# Minibinder variants against the YTHDF3 YTH domain

The target is the YTH domain of human YTH domain-containing family protein 3 (YTHDF3), which recognizes N6-methyladenosine in RNA. The binding site is formed almost entirely by loops and offers a mix of aromatic rings, exposed backbone and charged side chains.

Target sequence: GRVFIIKSYSEDDIHRSIKYSIWCSTEHGNKRLDAAYRSLNGKGPLYLLFSVNGSGHFCGVAEMKSVVDYNAYAGVWSQDKWKGKFEVKWIFVKDVPNNQLRHIRLENNDNKPVTNSRDTQEVPLEKAKQVLKII

Starting binder, 70 residues: EPEFMRVAKEARRLAGRLAGRDALARRRFRWASNIMEQYRQGAVEEERMLVELKRKRDEIKAYVEALDRQ

Computed backbone of the complex, before any changes:
């Protein structure tokens, strides 16, 4: 499978994602996730590791469950300019402080800590296993 | 100084006035400090996050002003 970091702009959007089983990233982020989802061709999970900007922790894990619908507006987000949506299945919700994770560094992001990722950063599989053992 | 940092510092300053004795203000102070660190690390999408940052700054200001009236 493949694993990506998702950075939310507000706690409210996390709650709405859980309630409606949907998510939406930026246009670039949606394209990146859509391509990754399609590349797996049903052969493995694509996990999303959520963190709210400014929170100092990760807050949960979801699985991407559909391709991106680029023409949809969900109408539920805190910022009303979000275009597109895709289905997610939340696996669990758990706050994990960044200090438990910042020793895990991403070779595909200039060896920066996983906690310093931007939205839709892919986590190399061996590092993703380490993160998921802690979460 | 970038607008992001100016607004973040203002939010932190406002929350800091009460952070020593108010749990919500302390939480907002930590949030503002975290977002500043995140910005310095290049780990925030500035344009979209600035919208939320201004909203939080305004919320903190209103909260502090309401408590000052008590």

In the starting design, W31, N34, I35 and Q38 of binder helix 2 gather around target N53 and G54. Binder Q41 and the loop residue A43 rest against target N116. On helix 3, R48 meets target Y9, T26 and W82, while M49 lies against target Y9 and N53.

All structures and effects here are computed rather than measured, with each effect coming from a comparison of predicted interfaces. Every variant is built on, and compared with, the current lead, meaning the best design up to that point.

## Helix 2 and the adjoining loop

Q41A shortens the helix 2 glutamine that lies against target N116. The predicted effect is slightly positive, and this variant becomes the current lead. A41 only grazes target K112 and N116, so the glutamine appears dispensable, although the contacts do not explain the small gain.

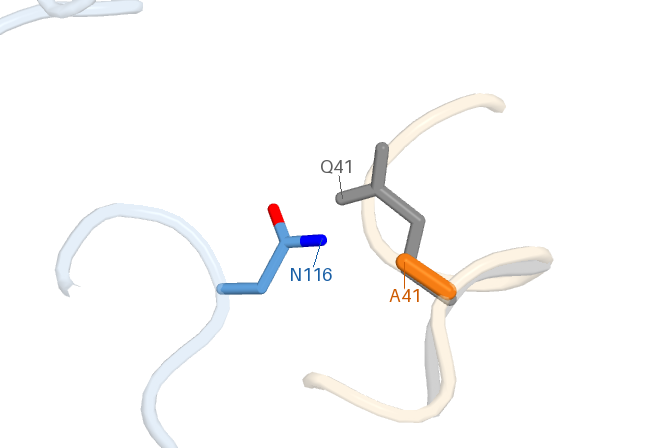
Q41A beside target N116, with the old side chain in gray, the new one in orange and the target in blue. Dashes in these pictures mark polar contacts in a single prediction; a bond that most other predictions lack is treated as absent in the text.

Q38E puts a negative charge on a helix 2 residue that hydrogen-bonds to target N53 and the backbone of G54. It is predicted to be neutral, and the lead keeps Q38. Glutamate preserves these bonds, suggesting that an acceptor of the same reach can serve. Nearby contacts shift: the backbone of binder A43 gains a hydrogen bond to target N53, for example, while binder W31 loses its bond to the N53 backbone.

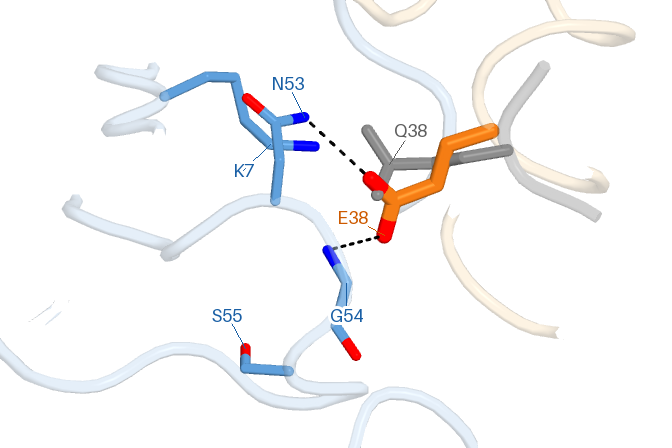
Q38E with target K7, N53, G54 and S55.

E45Y places an aromatic ring in the loop between helices 2 and 3, where the glutamate lightly brushes target Y9, R118 and D119. The variant underperforms in silico and is dropped. Y45 leans on target R118, but the backbone of binder V44 loses its hydrogen bond to that arginine. A bulky, uncharged ring probably suits this spot less well than an acid does.

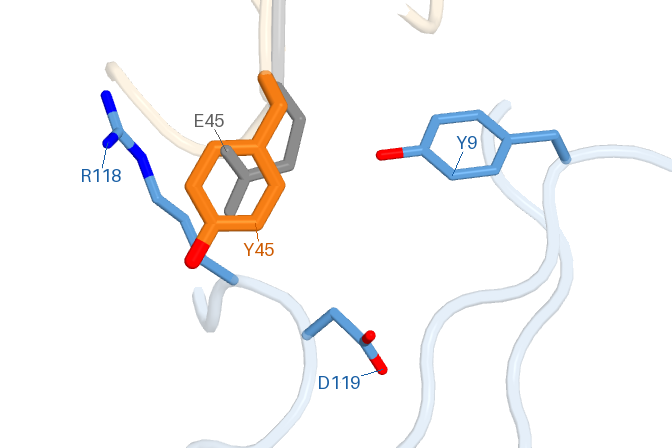
E45Y with target Y9, R118 and D119.

## Helices 2 and 3 at the aromatic patch and the N53 loop

R48P replaces a helix 3 arginine that contacts target Y9, T26 and W82 and sits near the positive charge of K81. The mutation is predicted to be beneficial and joins Q41A in the current lead. P48 stays against Y9 and W82, and its backbone hydrogen-bonds to target Q79. Binder E45 and E52 also settle onto target Y9, and binder V51 onto Q79. Removing a long side chain and its repulsion with K81 likely lets the helix sit closer, and proline is often tolerated near the start of a helix.

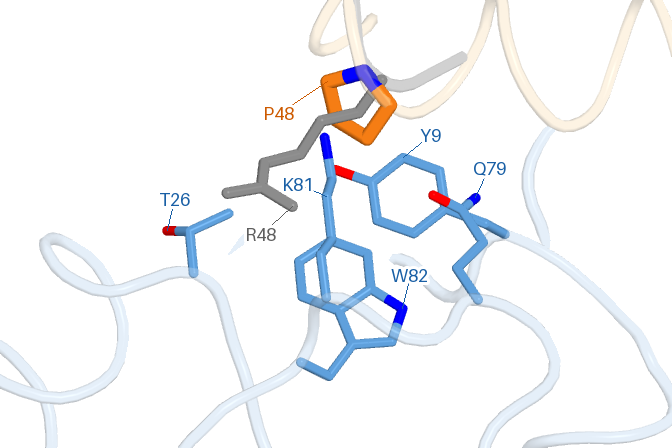
R48P with target Y9, T26, Q79, K81 and W82.

W31Y exchanges aromatics on helix 2, where the tryptophan covers target G54 and hydrogen-bonds to the backbone of N53. The prediction is essentially unchanged, so W31 stays. Tyrosine keeps the G54 contact without the hydrogen bond. Binder E37 gains a salt bridge to target R102 and the binder G42 backbone bonds to target R118, while binder E45 and E52 lift off Y9. These gains and losses may cancel.

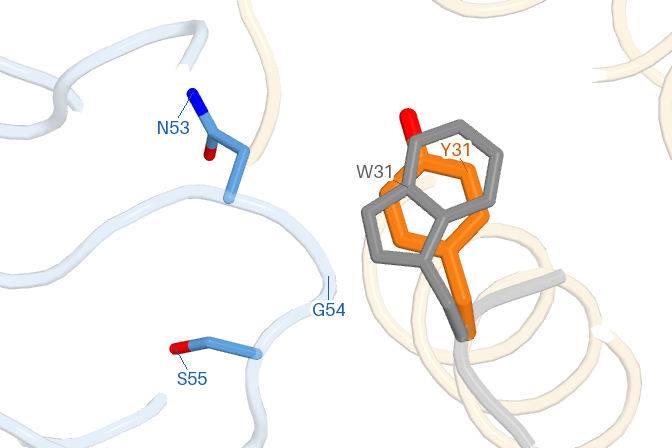
W31Y with target N53, G54 and S55.

Q38Y substitutes a ring for the glutamine that bonds to target N53 and the G54 backbone. The predicted effect is strongly negative, and the mutation is discarded. The binder can no longer be placed reliably on the target, so no new contacts can be assigned. Tyrosine may be too large and rigid to present a polar group where glutamine or glutamate does.

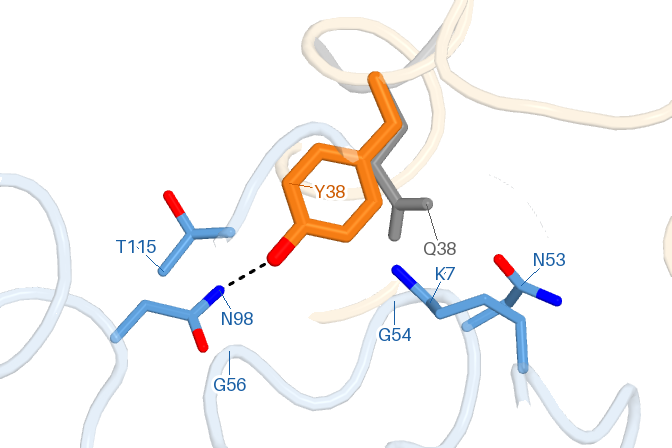
Q38Y with target K7, N53, G54, G56, N98 and T115.

M49Q turns the helix 3 methionine lying against target Y9 and N53 into a polar residue of similar length. It slightly underperforms the current lead in silico, and M49 is retained. Q49 keeps the same neighbors and hydrogen-bonds to N53, but binder Q38 loses its own bond to that residue. The new amide may compete with Q38, or may simply match the Y9 ring less well than methionine.

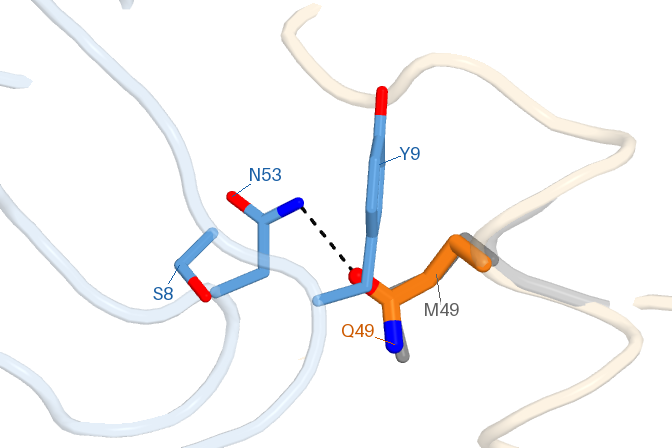
M49Q with target S8, Y9 and N53.

## The binder loop and the start of helix 3

E45Y is now made in the Q41A+R48P background, where the glutamate rests on target Y9 and forms a salt bridge with R118. Here it is predicted to be strongly deleterious, and the lead is unchanged. No dependable binding arrangement emerges. The penalty is plausibly larger than before because the glutamate now has well-formed interactions to lose, including a charge pair that tyrosine cannot supply.

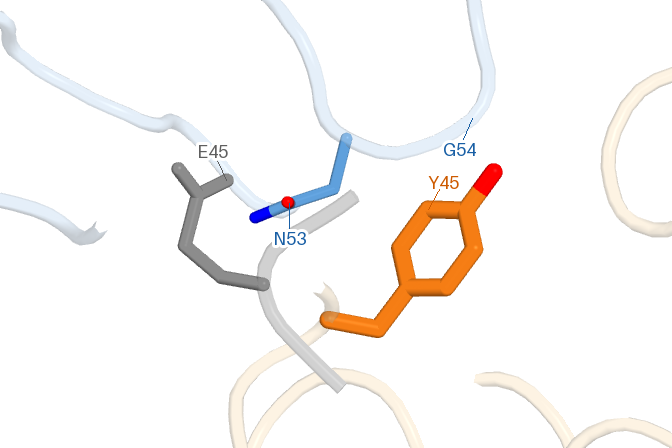
E45Y with target N53 and G54, the old binder superimposed on the new pose.

E45D shortens the same glutamate, with its Y9 contact and R118 salt bridge, by one methylene. This variant outperforms the current lead in silico and replaces it. D45 keeps the salt bridge and hydrogen-bonds to target Y9, although it also lies near the like charge of target D119. A shorter, less flexible acid may hold its charge in a better position for R118.

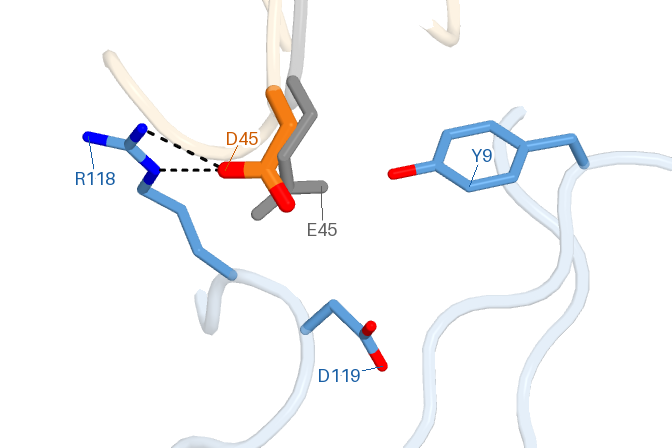
E45D with target Y9, R118 and D119.

P48I brings a branched hydrophobic side chain to the position where proline contacts target Y9 and W82. The predicted effect is negligible, and P48 remains. Isoleucine meets the same rings, suggesting that the benefit of R48P comes from trading arginine for a compact nonpolar residue and does not require proline. Binder D45 loses its hydrogen bond to Y9 but also its unfavorable closeness to D119, changes that may offset each other.

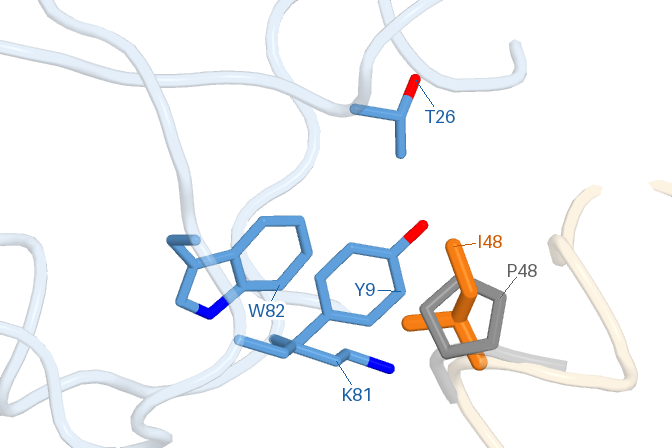
P48I with target Y9, T26, K81 and W82.

## The helix 2 face over N53 and G54

Q38E is applied to the lead carrying Q41A+E45D+R48P, in which the glutamine still bonds to target N53 and the G54 backbone. It is again predicted to be neutral and is not adopted. E38 maintains those bonds, and as before binder A43 gains a hydrogen bond to N53 while W31 loses its own. Length and hydrogen-bonding ability seem to matter more here than charge.

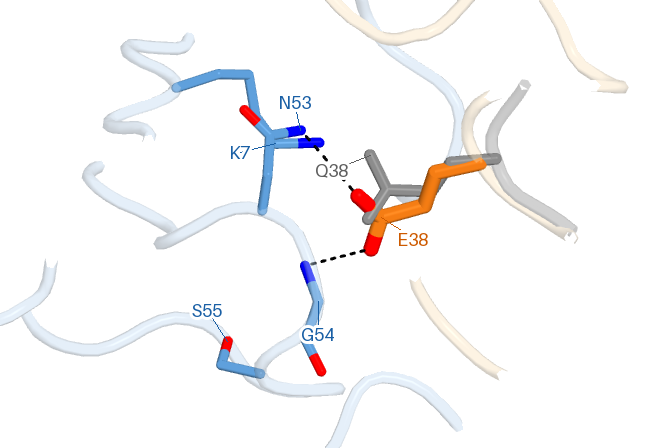
Q38E with target K7, N53, G54 and S55.

I35T makes the helix 2 isoleucine that covers target N53 and G54 smaller and more polar. The variant performs on a par with the current lead in silico, so I35 is kept. T35 has only a glancing contact with G54, while binder Q38 presses closer to N53. The isoleucine's packing appears to contribute little or to be easily replaced.

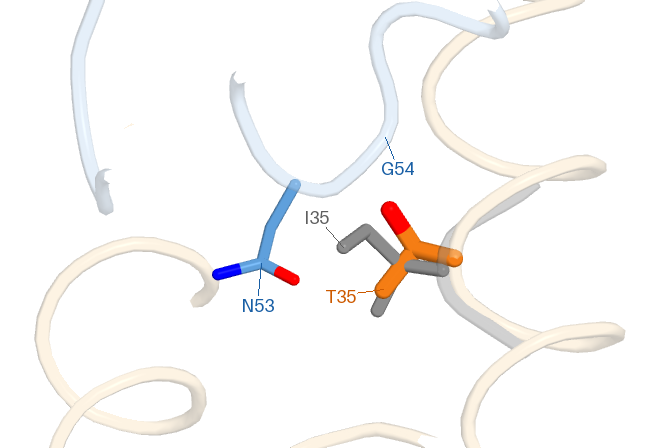
I35T with target N53 and G54.

Q38A removes the amide that hydrogen-bonds to target N53 and the G54 backbone. The mutation is predicted to be deleterious and is left out. Alanine makes no consistent contact with the target. Together with the glutamate and tyrosine variants, this implies that position 38 needs a slender polar side chain long enough to reach the target.

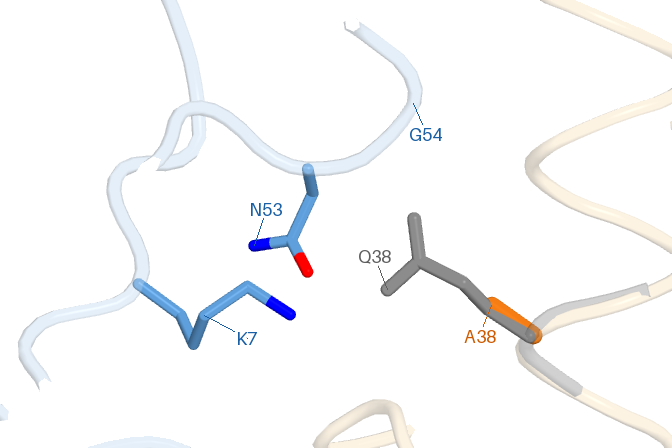
Q38A with target K7, N53 and G54.

I35N introduces a short amide in place of the isoleucine over target N53 and G54. The predicted effect is neutral, and the lead stays as it is. N35 only skims those residues. Binder Q38 gives up its usual partners and bonds instead to target K7, N116 and the backbone of T115, which may compensate. As with threonine, position 35 seems tolerant of a smaller polar residue.

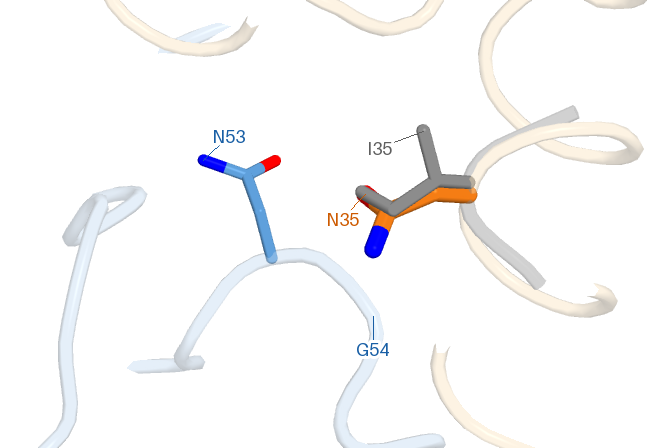
I35N with target N53 and G54.

## The whole interface

The best design is Q41A+E45D+R48P. It outperforms the starting binder in silico by a wide margin, and its interface is predicted with moderate confidence.

Final binder sequence: EPEFMRVAKEARRLAGRLAGRDALARRRFRWASNIMEQYRAGAVDEEPMLVELKRKRDEIKAYVEALDRQ

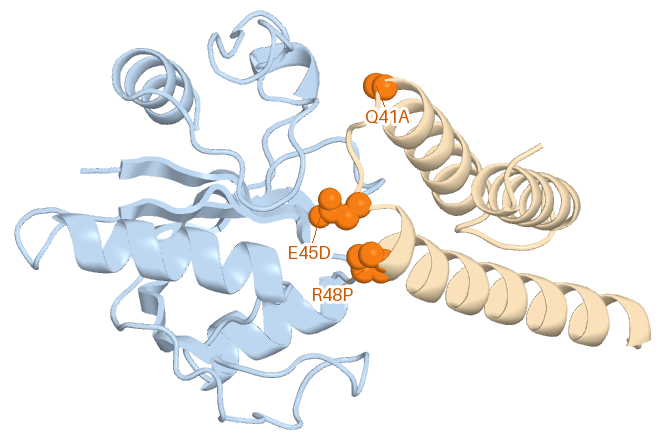
The final complex, with the target in pale blue, the binder in pale orange and the side chains that differ from the start as orange spheres.

At target N53 and G54, the predictions favor glutamine or glutamate at binder position 38, and disfavor both truncation to alanine and enlargement to tyrosine. The surrounding positions are more forgiving: 31 accepts tryptophan or tyrosine, 35 accepts isoleucine, threonine or asparagine, and 41 does slightly better as alanine. Binder N34 hydrogen-bonds to the G54 backbone, but no variant tests its importance.

At target Y9, W82 and R118, the predictions favor an acid at binder position 45, preferably aspartate, and a compact nonpolar residue such as proline or isoleucine at 48. Methionine has a slight edge over glutamine at 49, and binder V51 and E52 extend the contact to target Q79 and Y9, respectively. On this side of the interface, the predictions argue against replacing the acid at 45 with a bulky ring, and against a long, positively charged side chain at 48 next to target K81.